A nanobody against the protein component of ribonuclease P

A phenylalanine on one of the target's helices lay at the heart of this site, with further hydrophobic side chains on the neighbouring strands and charged and polar residues around the rim. The target was the ribonuclease P protein component from Cellvibrionales, and the binder was a nanobody. All structures and changes in binding came from computation, not from experiment.

Target sequence: MPIFSFKKTQRLLNASDYKQVFDHNRVKVANSSLLILAKPADGTSSRLGLVVAKKNIPTAVQRNRIKRVARETFRKAQFNRPLDIVFLARQGADSQSVQKLTGILEKSWAKLDERCKMLYQNA

Starting nanobody: QVQLQESGGGLVQAGGSLRVSCAASGRIDDFFVVAWFRQAPGKEREFLAAMLVLDIKSYGDSVRGRFTISRDYAKNSVDLQLDGLRPEDTAVYYCAASDSVLGYRRPENYEYWGQGTQVTVSS

Structure prediction before any mutation:
């Protein structure tokens, strides 16, 4: 039994889910390692979709490592509102240690939430 | 250095069809987005369609239902099928590619461009 599997309620399930985020993202976080896009969730819980492309992260070991860190930090993150989120790894993300990448992602989820609060506070 | 090359343009009578193709010097599948734009004389570049990561497709409103984007894995290309052509579809058709999905409908967000292929629709 996979211990680290996402529940269905925590993940984007199909191409349409991803497209909705690509088209309607209201909140973004970007740096040298990653791009995170978010929109208000369609449902009652936050959901994550991952894009970790072979072009950017050549080895499967590193792609799986990045996916694992992204999922674990997302699972622990708390958002003021439910969000539908796409995480995209950029070239060079695989050069970060697990500790560094974890820190980057924890800060990125917090920044995403802060920007989401600001957007909806003013709406 | 990545180079994009369009092909398949030409002269066609109204109501006709053409297929334009975009090939890359490297693997075209390695881009986060490959998109088609067109530019008629005196007009801005107009978004037509995009092939996004995970084979997610998106279309501009003016061409929805008439144009179809697809991958051709054998030819290493992203193609646009142009059906029901009208004289107002006359333009140079451009292929563009990016390592980011951010703002993929906007031409200024693309790093790589082909030289374009002329499509002319006679009445």
């Amino acid at each position: 039994m996979p211990i680290f599997s996402f529940k269905k309620t925590q993940r984007l399930l199909n191409a349409s889910d991803y497209k909705q985020v690509f088209d309607h993202n209201r909140v973004k976080v970007a740096n040298s390692s990653l791009l995170i896009l978010a929109k208000p969730a369609d449902g009652t819980s936050s959901r994550l979709g991952l894009v970790v492309a072979k072009k950017n992260i050549p080895t499967a070991v590193q792609r799986n490592r990045i996916k694992r860190v992204a999922r674990e930090t997302f699972r622990k993150a708390q958002f003021n509102r439910p969000l539908d989120i796409v995480f995209l790894a950029r070239q060079g993300a695989d050069s970060q240690s697990v500790q560094k990448l974890t820190g980057i992602l924890e800060k990125s989820w917090a920044k995403l939430d802060e920007r989401c609060k600001m957007l909806y506070q003013n709406a | 250095q990545v180079q994009l090359q369009e092909s398949g343009g030409g002269l066609v009578q109204a109501g006709g069809s053409l297929r334009v193709s975009c090939a890359a010097s490297g693997r075209i599948d390695d881009f986060f987005v490959v998109a088609w734009f067109r530019q008629a004389p005196g007009k801005e570049r107009e978004f037509l369609a995009a092939m996004l990561v995970l084979d997610i497709k998106s279309y501009g409103d003016s061409v929805r239902g008439r144009f179809t984007i697809s991958r051709d894995y054998a030819k290493n290309s992203v193609d646009l099928q142009l059906d029901g052509l009208r004289p107002e579809d006359t333009a140079v058709y451009y292929c563009a590619a990016s390592d980011s999905v951010l703002g993929y409908r906007r031409p200024e967000n693309y790093e790589y461009w082909g030289q374009g292929t002329q499509v002319t629709v006679s009445s």

Residues are numbered sequentially along each chain, not by an antibody scheme. That phenylalanine, the target's Phe22, began in contact with binder Val53 and Ile56 in CDR2 and Val101 in CDR3. At the rim, binder Asp99 formed a salt bridge with target Lys55, and binder Tyr104 hydrogen-bonded to target Asp23. A script chose the substitutions, and each candidate was built on the running best and compared with it.

Candidate 1. Val53 to Tyr: a far worse binder, by prediction. In CDR2, the valine had rested against the target's Phe22 and Val51. The tyrosine variant could not be placed reliably on the target, so its contacts were unknown. A large phenolic ring probably did not fit the space that had held a compact side chain. The starting design remained the running best.

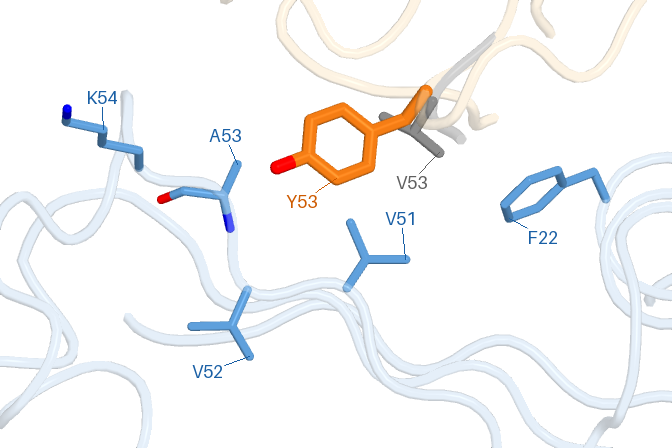
Val53 to Tyr, laid onto the earlier pose near target Phe22 and Val51, with the old side chain gray, the new one orange and target residues blue. The close-ups each come from a single predicted structure, whose polar contacts are dashed; the discussion ignores those that don't recur across predictions.

Candidate 2. The Leu54 to Val variant, modelled with the target, seemed a weaker binder. This CDR2 leucine had lain against target Tyr18, and the variant gave no trustworthy pose. Valine is also hydrophobic, but it is shorter and branches next to the backbone, so it may have failed to reach the aromatic ring. Leucine stayed.

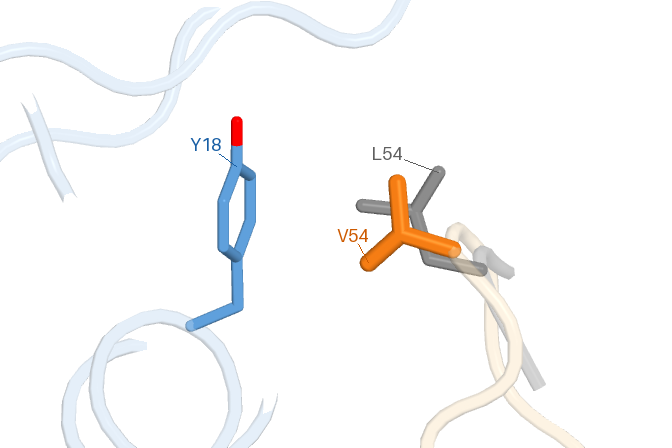
Leu54 to Val, shown with target Tyr18.

Candidate 3. Given Ile56 to Met, the variant was expected to fall far short of the running best. The CDR2 isoleucine had nestled along the target's helix, against Ala15, Tyr18, Lys19 and Phe22. With methionine, the binding geometry became uncertain. A flexible, unbranched chain may have been a poor replacement for isoleucine's firmer shape, and the substitution was dropped.

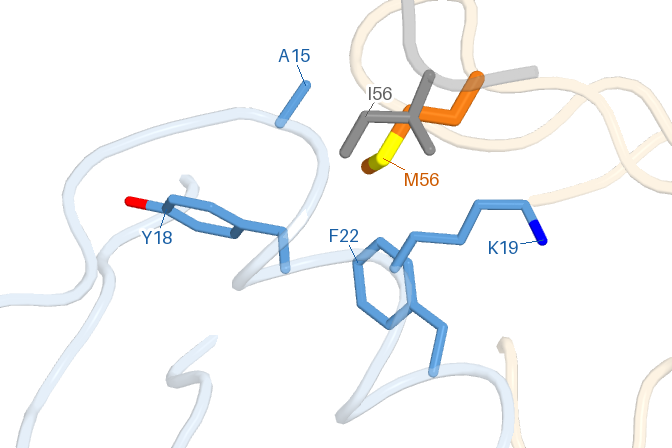
Ile56 to Met, beside target Ala15, Tyr18, Lys19 and Phe22.

Candidate 4. Leu102 to Val was predicted to make the binder stickier toward the target. In CDR3, the leucine had only grazed target Lys28 and Leu37, and valine grazed these and Leu35. Such light contacts did not explain the gain, although a smaller side chain may have let the loop settle more comfortably beside the strands. This candidate became the running best.

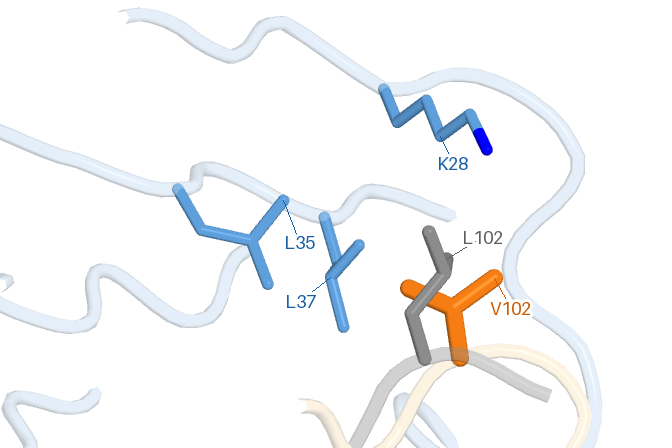
Leu102 to Val, near target Lys28, Leu35 and Leu37.

Candidate 5. Asp29 to Ser with Asp30 to Ser: a better binder, by prediction. In CDR1, Asp29 had made no lasting target contact, while Asp30 had leaned on target Lys55 and formed a backbone hydrogen bond with it. Afterwards Ser29 lay against Lys55, and Ser30 merely brushed target Asn56. Elsewhere, a salt bridge between binder Arg105 and target Asp23 was lost. Removing acids near a lysine might seem unhelpful, but neither had formed a salt bridge, and neutral serines may have been easier to shield from water. Both were carried forward, with their separate contributions unknown.

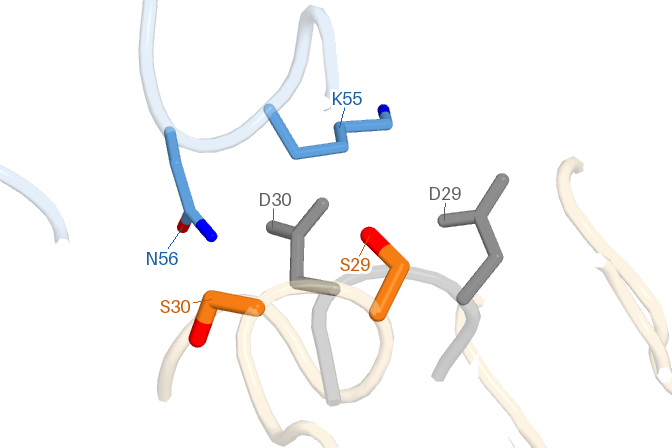
Asp29 to Ser and Asp30 to Ser, with target Lys55 and Asn56.

Candidate 6. The variant with Leu52 to Phe and Ser58 to Arg seemed a much weaker binder when modelled. Both CDR2 residues had been at the margin of the interface, Leu52 near target Phe22 and Ser58 near target Lys19. No dependable pose emerged. Phenylalanine may have crowded the interface, or arginine may have been repelled by the lysine, but the pairing left the cause open. Neither was kept.

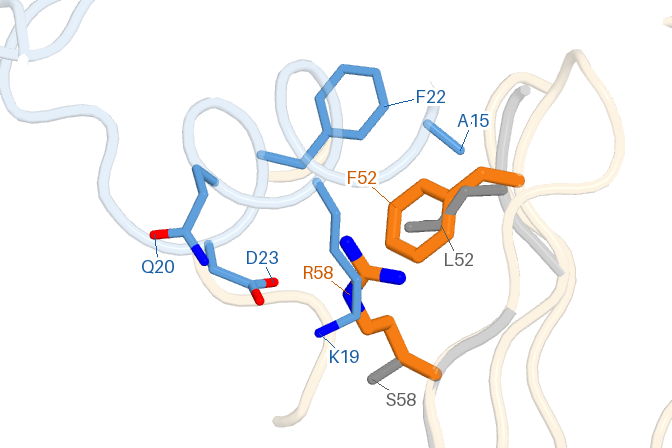
Leu52 to Phe and Ser58 to Arg, laid onto the earlier pose near target Lys19, Phe22 and Asp23.

Candidate 7. Given Val102 to Leu and Arg105 to Lys, both in CDR3, the variant was expected to bind less well than the running best. The restored leucine pressed on target Lys28, which valine had only skimmed. Arg105 had sat near the like charge of target Lys19, whereas lysine made no consistent contact. Binder Leu52 and Val101 also gained contacts with target Phe22 and Leu37, respectively. These apparent benefits did not account for the loss. The result agreed with the earlier preference for Val102, though Lys105 may have contributed, and both substitutions were discarded.

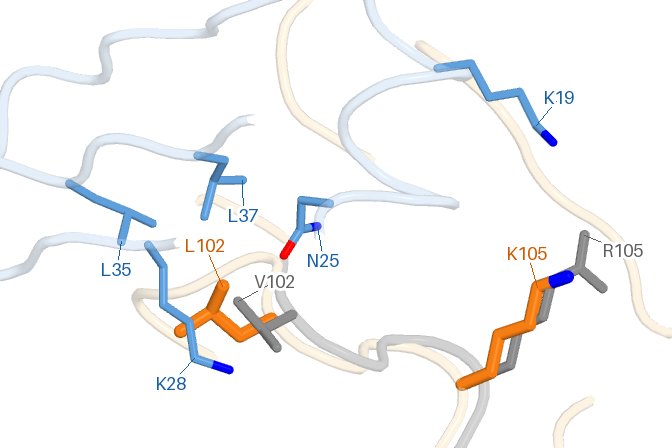
Val102 to Leu and Arg105 to Lys, with target Lys19, Asn25, Lys28, Leu35 and Leu37.

Candidate 8. Glu111 to Asp left the binder about as sticky as before, according to the prediction. Neither acid at this CDR3 position made sustained contact with the target. Shortening a side chain away from the interface while preserving its charge presumably altered little. The running best kept Glu111.

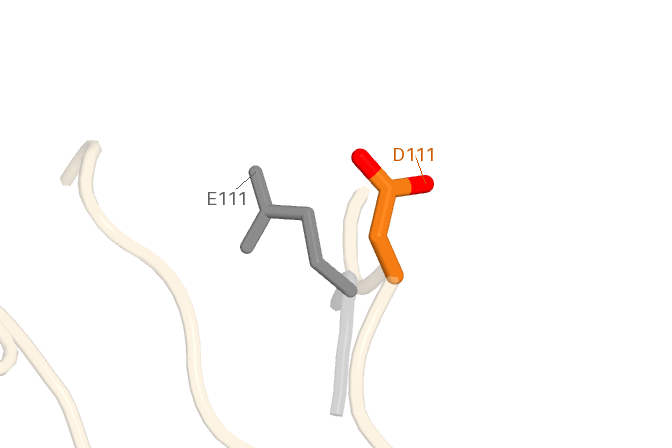
Glu111 to Asp, with no target residue close enough to be drawn.

Candidate 9. Val53 to Pro: a better binder, by prediction. Proline sat against the same target residues as valine had in the running best, namely Phe22, Val51 and Leu88. Nearby, binder Leu52 gained contact with Phe22 while binder Ile56 lost it, and binder Phe31 gained a backbone hydrogen bond to target Lys55. Unlike tyrosine, proline is compact, and its ring restrains the backbone, which may have held CDR2 in a suitable shape. This became the running best.

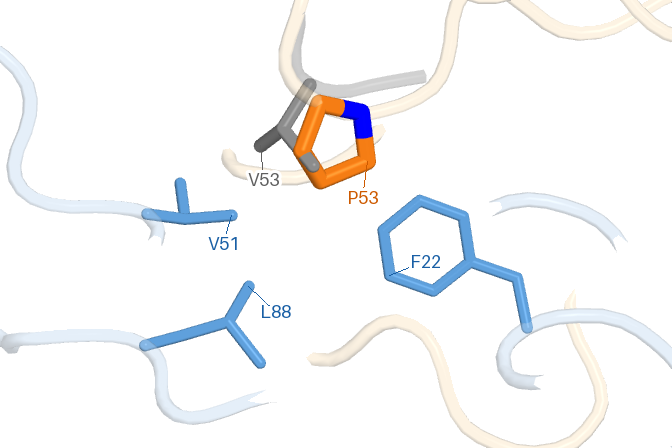
Val53 to Pro, against target Phe22, Val51 and Leu88.

Candidate 10. The modelled Ser30 to His variant seemed little different as a binder. The CDR1 serine had lightly touched target Lys55 and Asn56. Histidine hydrogen-bonded to the backbone of Lys55 and to target Gln91, and also rested against that glutamine. At an exposed rim, new hydrogen bonds may do little more than replace those made with water. Ser30 was retained.

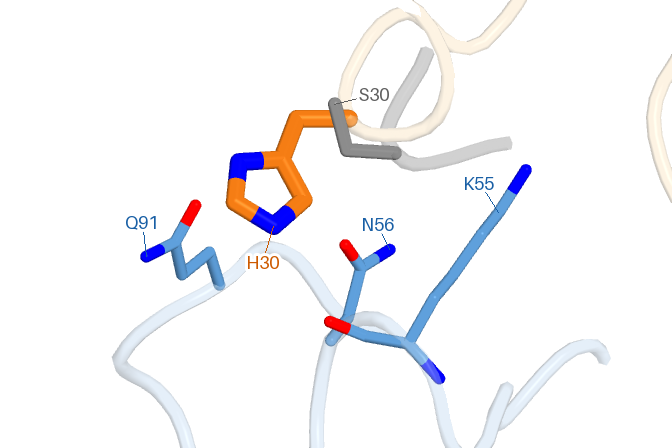
Ser30 to His, with target Lys55, Asn56 and Gln91.

Candidate 11. Given Ser30 to Asn, the variant was expected roughly to equal the running best. Serine's faint contacts with target Lys55 and Asn56 gave way to an equally faint one with target Gln91. One small polar residue apparently served as well as another here, and the running best was unchanged.

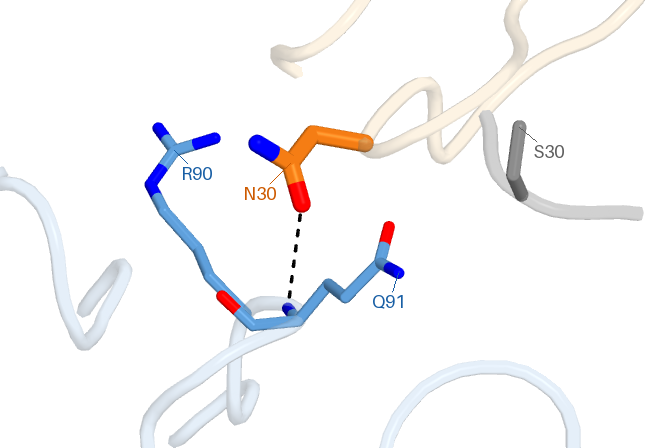
Ser30 to Asn near target Arg90 and Gln91, with the old binder laid onto the new pose.

Candidate 12. Phe31 to Leu and Asp99 to Thr together made the binder stickier in the prediction. Position 31, in CDR1, kept its backbone hydrogen bond to target Lys55, and position 99, in CDR3, kept its own to target Arg90. The original salt bridge from Asp99 was already absent in the running best. The visible gain lay at binder Ser29, which formed a backbone hydrogen bond to target Asn56 and both touched and hydrogen-bonded to target Gln91. The new side chains may have let CDR1 sit closer to the target's loops, though neither could be credited alone. Both were carried forward.

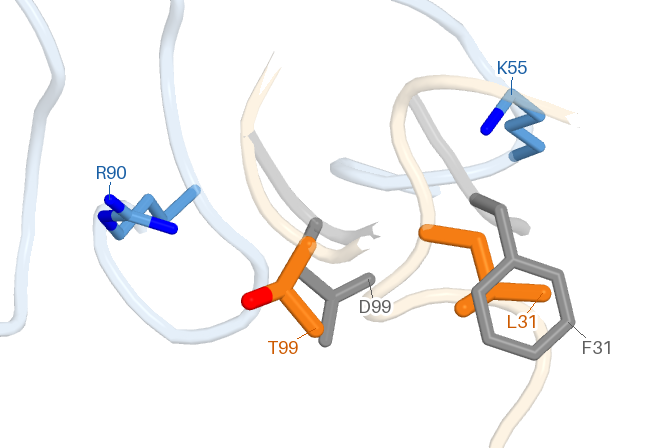
Phe31 to Leu and Asp99 to Thr, with target Lys55 and Arg90.

Candidate 13. Leu31 to Gly: a worse binder, by prediction. The backbone hydrogen bond to target Lys55 survived, but binder Ser29 lost its bond to target Asn56. Glycine frees the backbone and offers no side chain for support, so CDR1 may have slackened. Leu31 stayed.

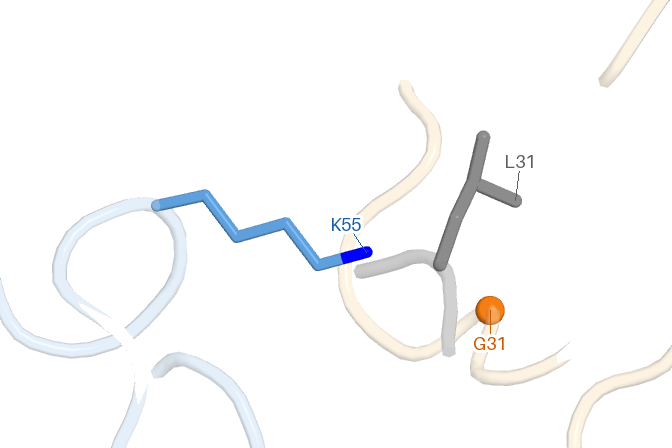
Leu31 to Gly, beside target Lys55.

Candidate 14. The Tyr104 to Leu variant seemed a weaker binder in the model. The CDR3 tyrosine had lain against target Phe22 and Asp23 and hydrogen-bonded to the aspartate, whereas leucine scarcely reached either. Other contacts shifted. Binder Ile56 regained target Phe22, binder Ser58 bonded to target Asp23, and binder Val101 formed a backbone bond to target Asn25. Binder Arg105 left the vicinity of target Lys19, and binder Ser29 lost its bond to target Asn56 and its packing against Gln91. The gains apparently could not replace a ring and hydroxyl suited to adjacent aromatic and acidic partners. Tyrosine was kept.

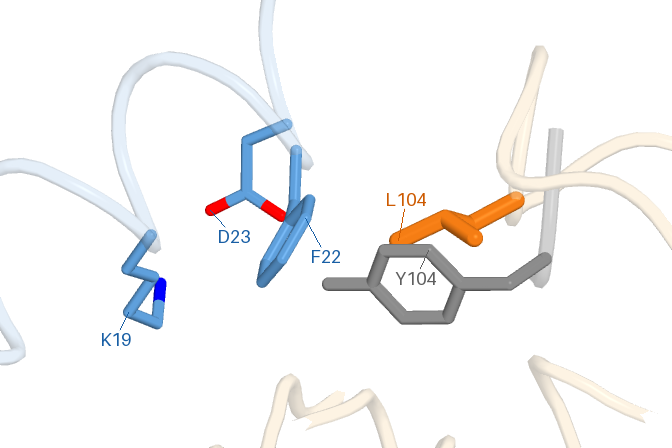
Tyr104 to Leu, with target Lys19, Phe22 and Asp23.

Candidate 15. Given Leu54 to Phe and Tyr104 to Thr, the variant was expected to fall far below the running best. Leu54 had fitted against target Tyr18 and Val51, and Tyr104 had engaged target Phe22 and Asp23. The variant's position on the target was unresolved. Phenylalanine may have been too bulky and threonine too short, but the loss could not be divided between them. Neither was adopted.

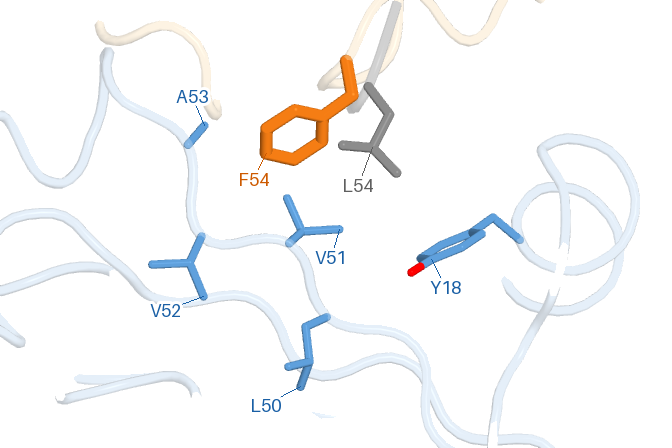
Leu54 to Phe, laid onto the earlier pose near target Tyr18, Leu50 and Val51.

Candidate 16. Ser30 to Glu was computed to leave the binder about as sticky as before. Like the serine, glutamate made only glancing contact with target Asn56 and Gln91. Its charge found no partner and probably stayed in water, consistent with the tolerance of this position for histidine and asparagine. Ser30 remained.

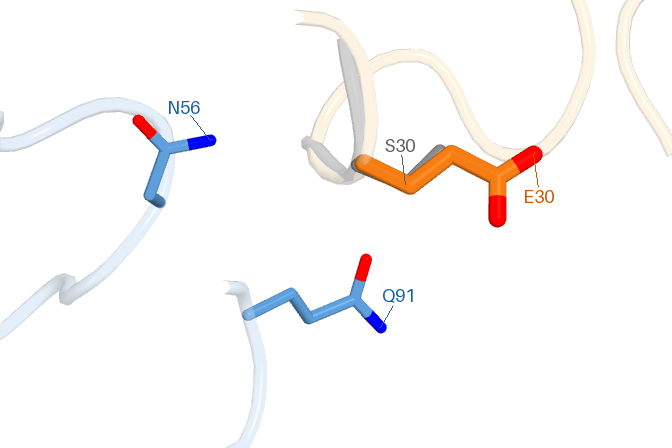
Ser30 to Glu, near target Asn56 and Gln91.

Candidate 17. Val101 to Trp: a far worse binder, by prediction. The CDR3 valine had rested on target Phe22. Tryptophan kept that contact, hydrogen-bonded to the backbone of Phe22 and reached target Leu37, while binder Ile56 also regained Phe22. However, binder Tyr104 lost its contact with Phe22, and binder Ser29 lost its bond to target Asn56 and its packing against Gln91. The large indole seemed to win local contacts by disturbing the wider fit. Valine was retained.

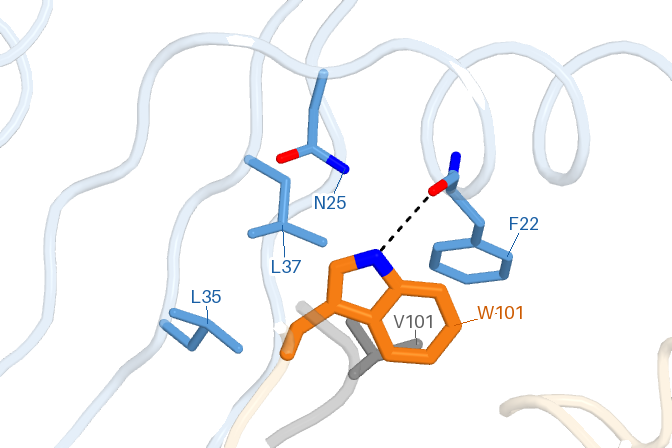
Val101 to Trp, with target Phe22, Asn25, Leu35 and Leu37.

The overall best was candidate 12, which carried Ser29, Ser30, Leu31, Pro53, Thr99 and Val102. It was predicted to bind far better than the starting design, and its interface was modelled with confidence.

Final nanobody: QVQLQESGGGLVQAGGSLRVSCAASGRISSLFVVAWFRQAPGKEREFLAAMLPLDIKSYGDSVRGRFTISRDYAKNSVDLQLDGLRPEDTAVYYCAASTSVVGYRRPENYEYWGQGTQVTVSS

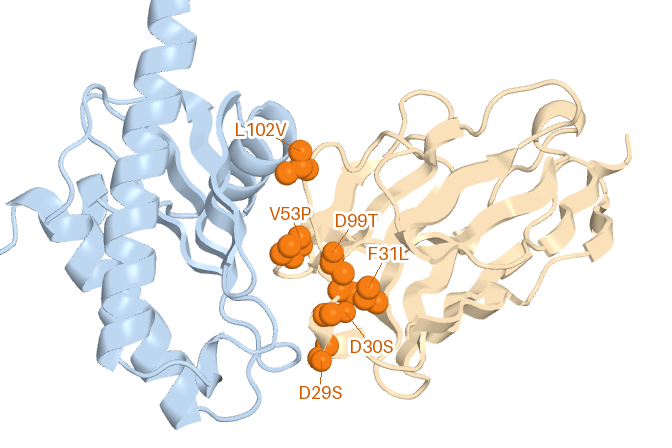
The final complex, with the target pale blue, the binder pale orange and the side chains that differ from the start as orange spheres.

The predictions favored closely fitted hydrophobic side chains around the target's Phe22 and Tyr18. In the binder, that meant compact proline at 53, leucine at 54, isoleucine at 56 and valine at 101, with valine preferred to leucine at 102. Binder Leu52 also met Phe22, while binder Phe32, never varied, covered target Leu35, Leu88 and Arg90. Position 104 favored tyrosine, which could both lie against Phe22 and hydrogen-bond to target Asp23.

Along the target's loops, the predictions favored hydrogen bonds from binder Ser29 to Asn56 and Gln91, and backbone bonds from binder Leu31 to Lys55 and binder Thr99 to Arg90, although these residues arrived in paired substitutions. Binder position 30 accepted varied polar side chains, and 111 accepted either acid. The predictions argued against large aromatics at 53 and 101, valine at 54, methionine at 56, glycine at 31 and loss of the tyrosine at 104. Extra contacts alone were no assurance of better predicted binding.